The target is the tail fiber assembly protein of Pseudomonas trivialis.

Target sequence: MIIVFDVDGRYLALADGIDPSEYADSIGGKAVTMVGEPPTEMHEPLIDGTWHIPEEVIYANAAAIETRWRLEQMPAALETLTAIQLGEIDILGTEQQWKDYWLSLRKWIASNPDFPDANKRPVQPS

Starting nanobody, numbered sequentially along its chain: EVQLVESGGGLVQPGGSLRLSCAASGRTFSIDFMGWFRQAPGQEREFVALIELGDGGADYSDSAKGRFTISRDNAKNTVYLQMNSLKPEDTGVYFCAALVEDDDLELYWGQGTQVTVSS

Predicted starting complex, target first:
Amino acid sequence: MIIVFDVDGRYLALADGIDPSEYADSIGGKAVTMVGEPPTEMHEPLIDGTWHIPEEVIYANAAAIETRWRLEQMPAALETLTAIQLGEIDILGTEQQWKDYWLSLRKWIASNPDFPDANKRPVQPS
Amino acid sequence: EVQLVESGGGLVQPGGSLRLSCAASGRTFSIDFMGWFRQAPGQEREFVALIELGDGGADYSDSAKGRFTISRDNAKNTVYLQMNSLKPEDTGVYFCAALVEDDDLELYWGQGTQVTVSS
């Protein structure tokens, strides 16, 4: 696979039938023979012929996973709080600890400096 | 204090539809989420749907996805649960909940409305 980069290092999509080397010369860019194929659809070409996942794509994917996790945890915490309010006695953690957990889940969003690092997730009461 | 009043329950045949309403009164400006739970006889109360009143973001239990829709009317301080393609398994008392997230989570419940799905 050959990718054309312009003078600013941006990669370009070429229409079928365009010669990559000829086009690169016409714009003062560089035609690069890439190492293999993109490992995933998220990979983008680098001018050194390698593939990478852009940092913003890594962040967006992690944020999506953590948001889904958060939205699954919030109803589960409400079910636990409901059980405590109805007098269940075999639940680990206090009512206040479960309320605090809910509030920490609410703050598990992009404005939180620890988000979306899965190793720094809010920890449910035990 | 927040008070919640559910309505719209009733008897319906399988495959039918019902629309539940929950009207909030009192300190309604402080409510951050509203939602629905249900309880079948002899079972624990289970989550059905939740909506954030600010941005309208909604979440559903697996059993509700694709069949139920939670919506809000902030001007009326009311949330709705549109229930389609009802099954006998959906039978139970449906409770409205409101969550106030000031410095601490306060959880308020309605009295419940009966939904019966029977042939």
């Amino acid at each position: 696979m050959i990718i054309v980069f312009d003078v600013d290092g941006r990669y370009l999509a070429l229409a079928d039938g365009i010669d990559p080397s000829e086009y690169a010369d016409s714009i003062g860019g560089k035609a690069v023979t890439m190492v293999g194929e993109p490992p995933t659809e998220m990979h983008e070409p680098l001018i050194d012929g390698t593939w990478h996942i852009p940092e913003e794509v890594i962040y967006a994917n992690a944020a999506a996973i953590e948001t889904r996790w958060r939205l699954e945890q919030m109803p589960a915490a409400l079910e636990t709080l409901t059980a405590i309010q109805l007098g269940e006695i075999d639940i680990l953690g206090t009512e206040q600890q479960w309320k605090d957990y809910w509030l920490s889940l609410r703050k598990w969003i992009a404005s939180n400096p620890d988000f979306p690092d899965a190793n720094k997730r809010p920890v449910q009461p035990s | 204090e927040v008070q919640l009043v559910e309505s719209g329950g009733g008897l319906v045949q399988p495959g039918g539809s019902l629309r539940l309403s929950c009207a909030a009164s009192g300190r309604t400006f402080s409510i951050d989420f509203m939602g629905w739970f249900r309880q079948a006889p002899g079972q624990e109360r289970e989550f059905v749907a939740l909506i954030e009143l600010g941005d309208g973001g909604a979440d559903y239990s697996d059993s509700a996805k694709g069949r139920f829709t939670i919506s809000r009317d902030n001007a009326k301080n009311t949330v709705y649960l549109q229930m389609n393609s009802l099954k006998p398994e959906d039978t139970g008392v449906y409770f409205c909940a409101a969550l106030v997230e000031d410095d601490d989570l306060e959880l308020y419940w309605g009295q419940g409305t009966q939904v019966t799905v029977s042939s």

All structures and binding effects described here were computed, not measured.

## Step 1: G57E + D102E

Neither the binder's Gly57, in CDR2, nor its Asp102, in CDR3, had a steady contact with the target. With G57E + D102E introduced, predicted affinity rose. Neither glutamate formed a steady contact, so the contacts did not explain the gain. Both edits were carried forward.

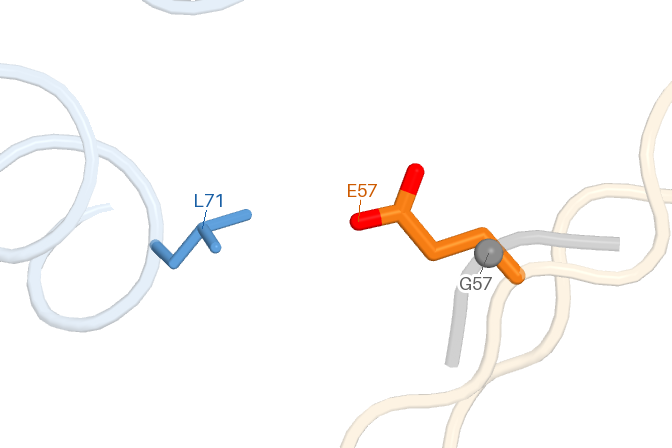
G57E is shown with target Leu71, with the old side chain gray, the new one orange and the target residue blue. The close-ups each come from a single predicted structure, whose polar contacts are dashed; the text follows the consensus of the predictions, so the two can differ.

## Step 2: F33L + E57Q + L105G

The binder's Phe33, in CDR1, rested against target Trp102 and Arg106, while its Glu57 had no lasting partner. Its Leu105, in CDR3, lay against target Lys99 and Trp102, with a backbone hydrogen bond to that lysine. The edits were predicted to strongly disfavor complex formation and were dropped. The variant could not be placed reliably on the target, possibly because glycine removed the leucine's packing and loosened the loop.

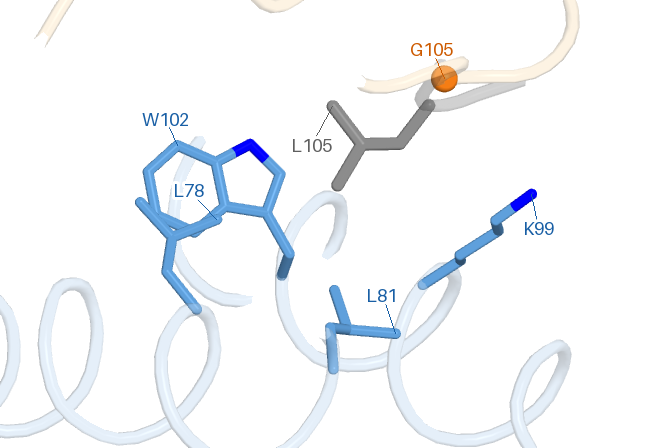
L105G is overlaid on the earlier design's pose, with target Leu78, Leu81, Lys99 and Trp102.

## Step 3: E52Y + L99K + E101Y

The binder's Glu52 (CDR2) and Glu101 (CDR3) formed salt bridges with target Arg106. Glu101 also hydrogen-bonded to target Trp102 and touched target Leu103, while binder Leu99 (CDR3) met target Leu78 and Trp102. Relative to the best design so far, the edits made a far poorer predicted binder and were discarded. No dependable pose emerged. Lost charge pairing and a lysine on a hydrophobic patch were both plausible causes.

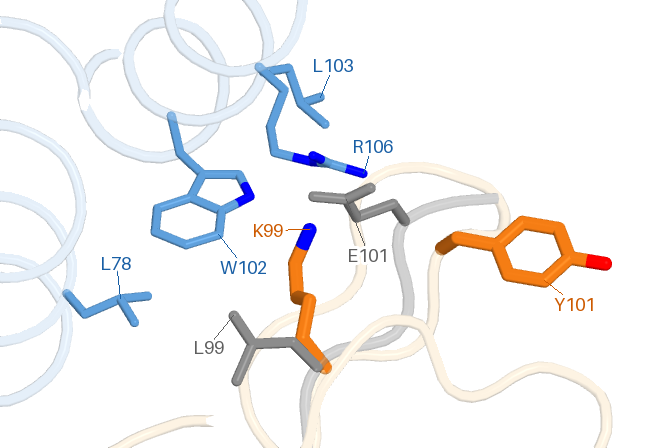
E101Y + L99K is overlaid on the earlier pose, with target Leu78, Trp102, Leu103 and Arg106.

## Step 4: F33Q + E52D

Binder Phe33 contacted target Trp102 and Arg106, and binder Glu52 paired with that arginine. With F33Q + E52D in place, computed binding was about the same as for the best design so far, which was retained. The new Gln33 still touched the arginine and Asp52 kept the salt bridge, while binder Leu50 shifted from target Leu78 to Trp102. This suggested that the aromatic ring was dispensable and that a shorter acid could serve.

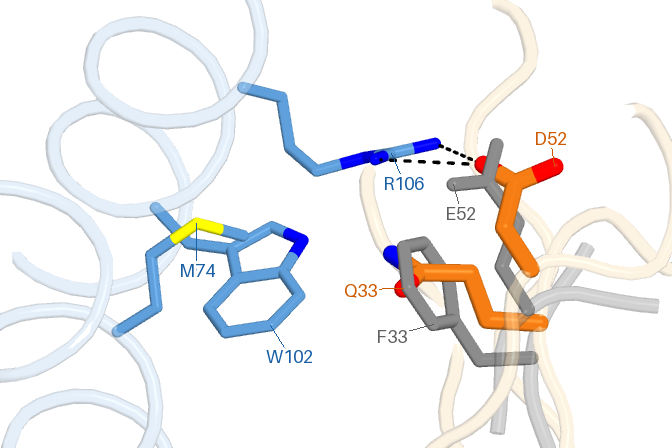
F33Q + E52D is shown with target Met74, Trp102 and Arg106.

## Step 5: D59T + L107I

Binder Asp59 (CDR2) only grazed target Leu71 and Pro75, and binder Leu107 (CDR3) lightly touched target Leu78, Thr82 and Gln85. The pair was predicted to enhance affinity and was carried forward. Thr59 settled against target Pro75 and Ile107 against target Leu81, while binder Glu106 gained a salt bridge with target Lys99. The branched side chains probably fitted these nonpolar helical surfaces more closely, though neither edit was tested alone.

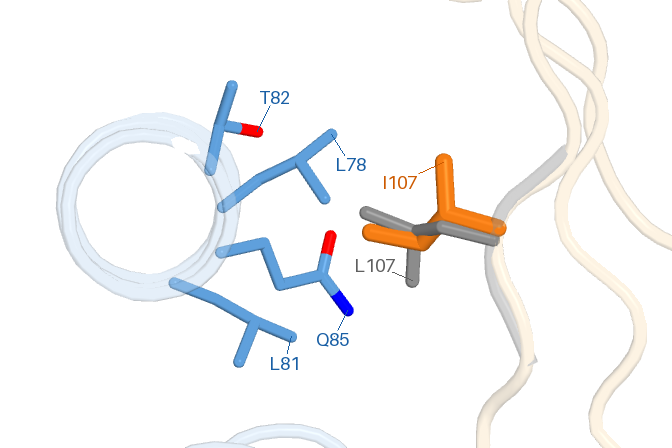
L107I is shown with target Leu78, Leu81, Thr82 and Gln85.

## Step 6: D103K + E106P

In the binder's CDR3, Asp103 brushed target Leu103, and Glu106 paired with target Lys99. The edited binder was a weaker predicted hit than the best design so far and was set aside. Lys103 made only glancing contacts, Pro106 had no steady partner, and binder Asp104 lost its hydrogen bond to target Gln96. A new salt bridge from binder Asp32 to target Arg106 apparently could not offset the lost lysine pairing or proline's constraint on the loop.

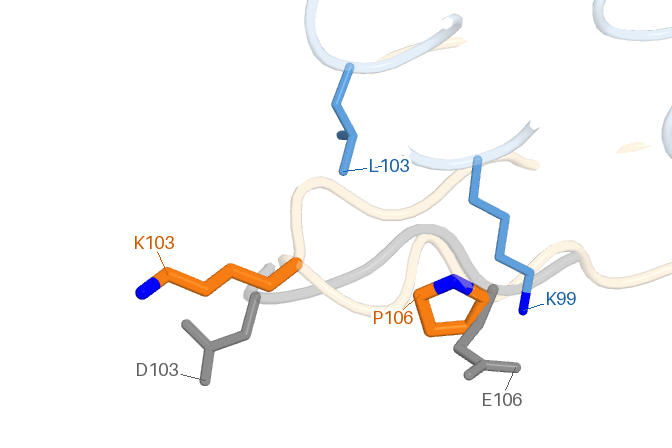
D103K + E106P is shown with target Lys99 and Leu103.

## Step 7: L99I + L105H

Both binder leucines contacted target Trp102, with Leu99 also reaching target Leu78 and Leu105 reaching target Lys99. With L99I + L105H introduced, predicted affinity fell sharply, and the pair was dropped. The bound arrangement was uncertain. Altered branching and a more polar histidine may have spoiled the hydrophobic fit around the tryptophan.

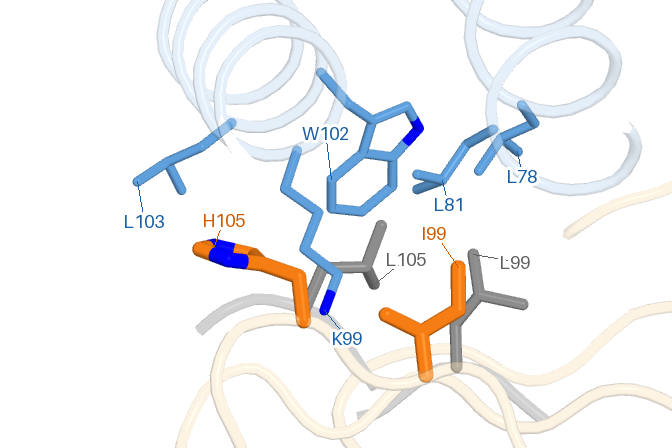
L105H + L99I is shown with target Leu78, Leu81, Lys99, Trp102 and Leu103.

## Step 8: L50K + T59D + E106T

In the binder's CDR2, Leu50 leaned on target Leu78 and Thr59 on target Pro75, while binder Glu106 bridged to target Lys99. The edits were predicted to heavily disfavor complex formation and were not kept. No trustworthy pose was found. Placing charges beside nonpolar residues while removing a salt bridge could account for the loss.

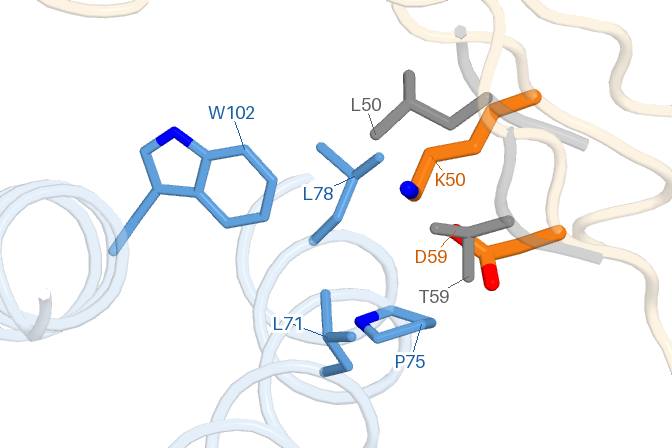
L50K + T59D is shown with target Leu71, Pro75, Leu78 and Trp102.

## Step 9: E52R + E101I

Binder Glu52 and Glu101 both paired with target Arg106, and Glu101 also contacted target Trp102 and Leu103. Relative to the best design so far, the edits gave a poorer predicted binder and were rejected. Ile101 packed against all three target residues, but Arg52 sat near the like charge of target Arg70. Repulsion there, along with the loss of both salt bridges, probably outweighed the packing.

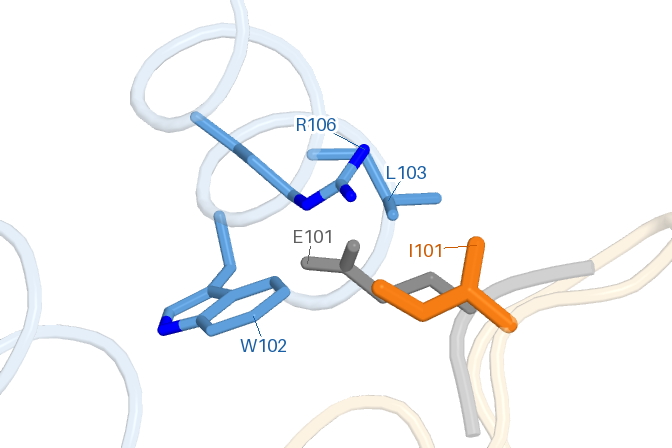
E101I is shown with target Trp102, Leu103 and Arg106.

## Step 10: F33L + E52I + L105V

Binder Phe33 touched target Met74, Trp102 and Arg106, binder Glu52 paired with that arginine, and binder Leu105 lay against target Lys99 and Trp102. With the edits in place, modelled binding was much weaker than for the best design so far, which stood. Leu33 kept only the tryptophan, and Ile52 scarcely reached the arginine. Val105 held on to the lysine but exchanged target Trp102 for Leu103. The missing salt bridge and reduced cover on the tryptophan were likely contributors.

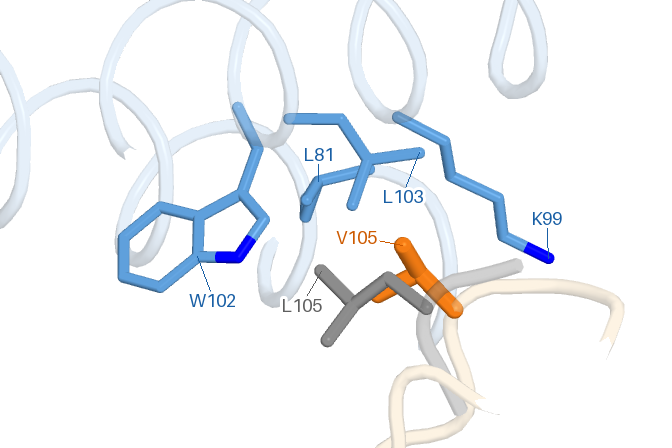
L105V is shown with target Leu81, Lys99, Trp102 and Leu103.

## Step 11: F33L + E101I + D104T

Binder Phe33 contacted target Met74, Trp102 and Arg106, and binder Glu101 made polar bonds to the last two. In CDR3, binder Asp104 hydrogen-bonded to target Gln96 but lay near the like charge of target Asp100. The combination was computed to be affinity-enhancing, and all three edits were carried forward.

Leu33 made only faint contacts, Ile101 packed against target Trp102, Leu103 and Arg106, and Thr104 kept the hydrogen bond without the charge. Relieved repulsion and nonpolar packing may both have helped. Unlike in step 9, binder Glu52 remained to pair with the arginine.

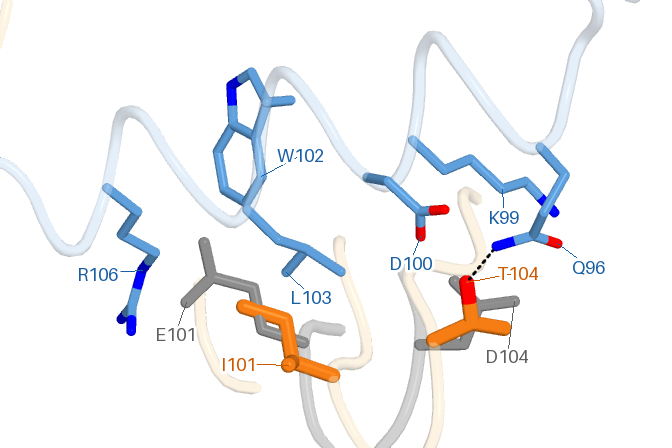
E101I + D104T is shown with target Gln96, Lys99, Asp100, Trp102, Leu103 and Arg106.

## Step 12: I101T + L105F + I107P

The binder's Ile101 and Leu105 together covered target Lys99, Trp102, Leu103 and Arg106, while its Ile107 met target Leu81. The variant was a far weaker predicted hit than the best design so far and was discarded. Its position on the target was unresolved. A polar threonine, a bulky ring and a rigid proline could each have disturbed CDR3 packing.

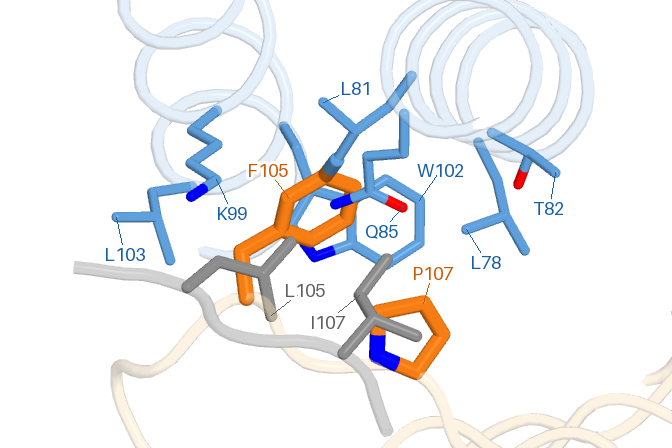
L105F + I107P is shown with target residues including Leu81, Lys99 and Trp102.

## Step 13: E52I + L99N + L105R

Binder Glu52 paired with target Arg106, and binder Leu99 and Leu105 shared target Trp102 as a partner. With these edits introduced, computed affinity dropped steeply, and none was kept. No reliable complex was obtained. The likely cost was trading nonpolar leucines for polar or charged residues while also giving up the salt bridge.

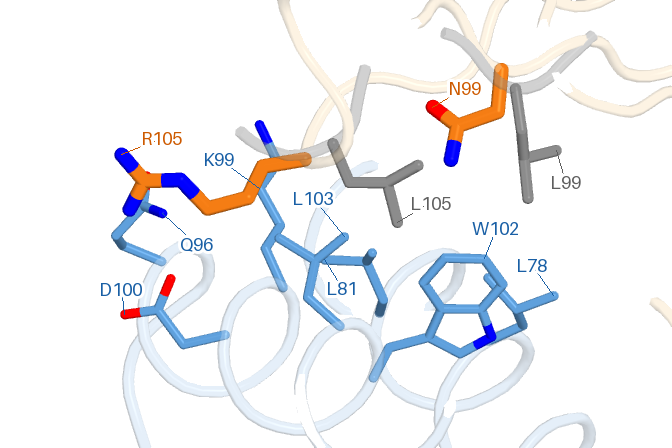
L105R + L99N is overlaid on the earlier pose, with target residues including Leu78, Lys99 and Trp102.

## Step 14: L99R + E106T

Binder Leu99 sat against target Leu78 and Trp102, and binder Glu106 paired with target Lys99. L99R + E106T was expected to greatly disfavor complex formation and was dropped. Without a credible pose, new contacts could not be assigned. Arginine probably suited the hydrophobic patch poorly, and threonine could not replace the acid's charge.

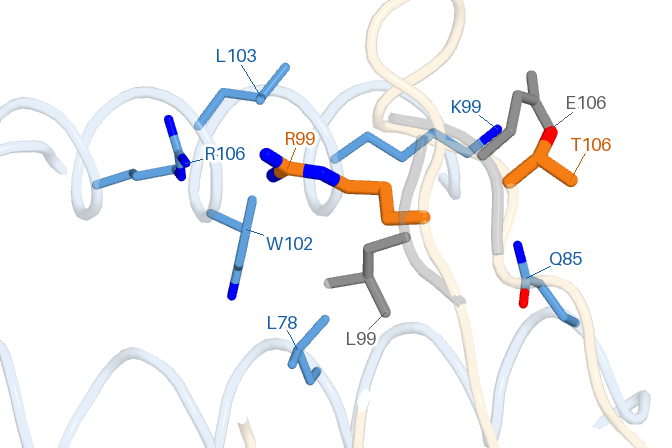
L99R + E106T is overlaid on the earlier pose, with target residues including Leu78, Lys99 and Trp102.

## Step 15: T59S + T104V

By now binder Thr59 only skimmed target Leu71, while binder Thr104 hydrogen-bonded to target Gln96. Relative to the best design so far, the edits made a poorer binder in the prediction and were set aside. Ser59 had no steady contact, and Val104 hardly touched the glutamine. Valine resembles threonine in shape but lacks its hydroxyl, so the lost hydrogen bond was the likelier cause.

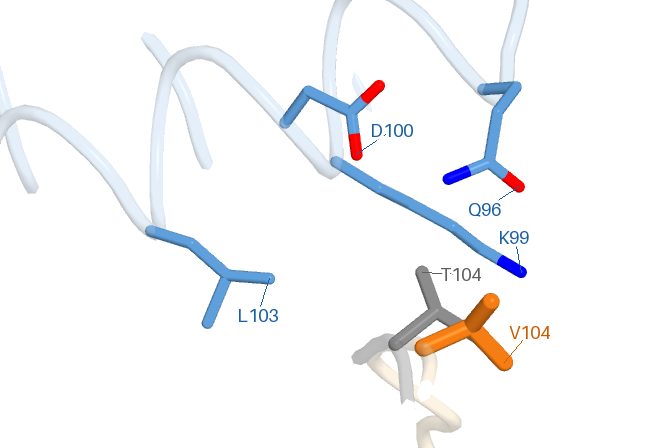
T104V is shown with target Gln96, Lys99, Asp100 and Leu103.

## Step 16: T104A + I107T

Binder Thr104 bonded to target Gln96, and binder Ile107 rested on target Leu81. With T104A + I107T in place, predicted binding was far weaker than for the best design so far, which was retained. Ala104 made a backbone hydrogen bond to target Lys99, and Thr107 hydrogen-bonded to target Gln85. However, binder Ile101 left target Trp102, and binder Leu105 lost both its backbone bond to the lysine and its contact with target Leu103. The new bonds seemed not to compensate for a wider disturbance of CDR3.

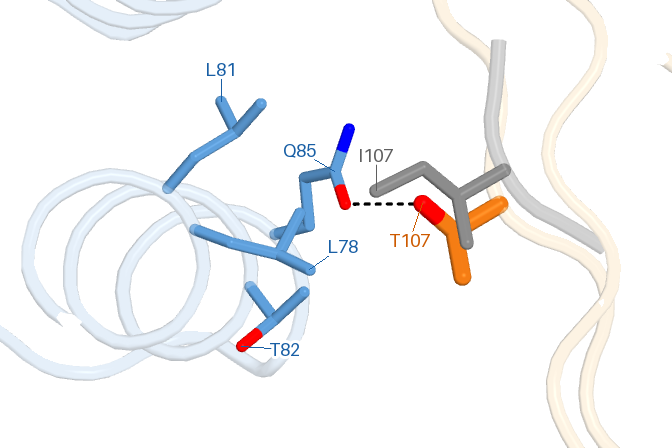
I107T is shown with target Leu78, Leu81, Thr82 and Gln85.

## Step 17: L99I + T104Q

Binder Leu99 contacted target Leu78 and Trp102, and binder Thr104 hydrogen-bonded to target Gln96. The pair was predicted to reduce affinity and was not adopted. Ile99 kept both partners, whereas Gln104 only brushed target Gln96 and Lys99. This again pointed to the lost hydrogen bond, although a subtly poorer isoleucine fit remained possible.

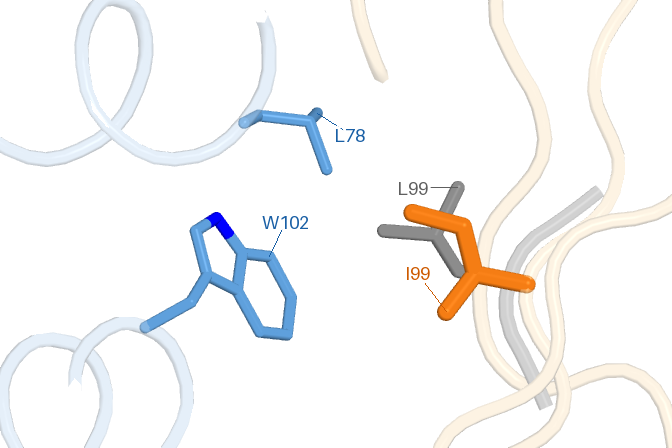
L99I is shown with target Leu78 and Trp102.

## Step 18: L99W + E106Q + I107L

The binder's Leu99 met target Leu78 and Trp102, its Glu106 paired with target Lys99, and its Ile107 touched target Leu81. The edited binder was a much weaker computed hit than the best design so far and was rejected. It had no well-defined bound position. Tryptophan may have crowded the patch, while glutamine removed the charge needed for the salt bridge.

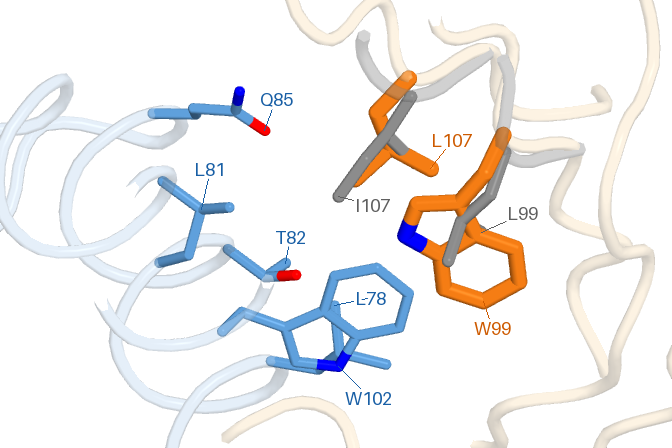
L99W + I107L is overlaid on the earlier pose, with target Leu78, Leu81, Thr82, Gln85 and Trp102.

## The final design and what the target favors

The best design overall came from step 11 and carried F33L + G57E + D59T + E101I + D102E + D104T + L107I. It was predicted to bind far better than the starting nanobody, with moderate confidence in the modelled interface.

Final sequence: EVQLVESGGGLVQPGGSLRLSCAASGRTFSIDLMGWFRQAPGQEREFVALIELGDGEATYSDSAKGRFTISRDNAKNTVYLQMNSLKPEDTGVYFCAALVIEDTLEIYWGQGTQVTVSS

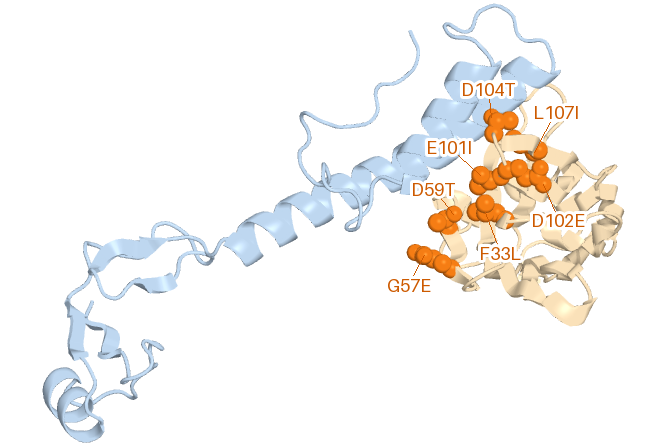
The final complex is shown with the target pale blue, the binder pale orange and the side chains changed from the start as orange spheres.

The predictions favored a hydrophobic CDR3 face against the target's helices at Leu78, Leu81, Trp102 and Leu103. On the binder, that meant leucine at 99 and 105 and isoleucine at 101 and 107. The binder's framework residues Phe37, Arg45, Phe47 and Trp109, which were never edited, extended the interface over target Pro75, Leu78, Glu79 and Thr82.

Around this core, the predictions favored an acid at binder position 52 for target Arg106, glutamate at 106 for target Lys99, and a small, neutral hydrogen-bonding residue at 104, threonine, for target Gln96 near Asp100. Binder position 33 did not appear to need an aromatic ring.

Because edits always came in groups, these preferences remained inferences. The predictions argued against charging, shrinking or enlarging the binder's Leu99 and Leu105, putting threonine or proline at its position 107, and giving up either remaining salt bridge or the hydrogen bond to target Gln96.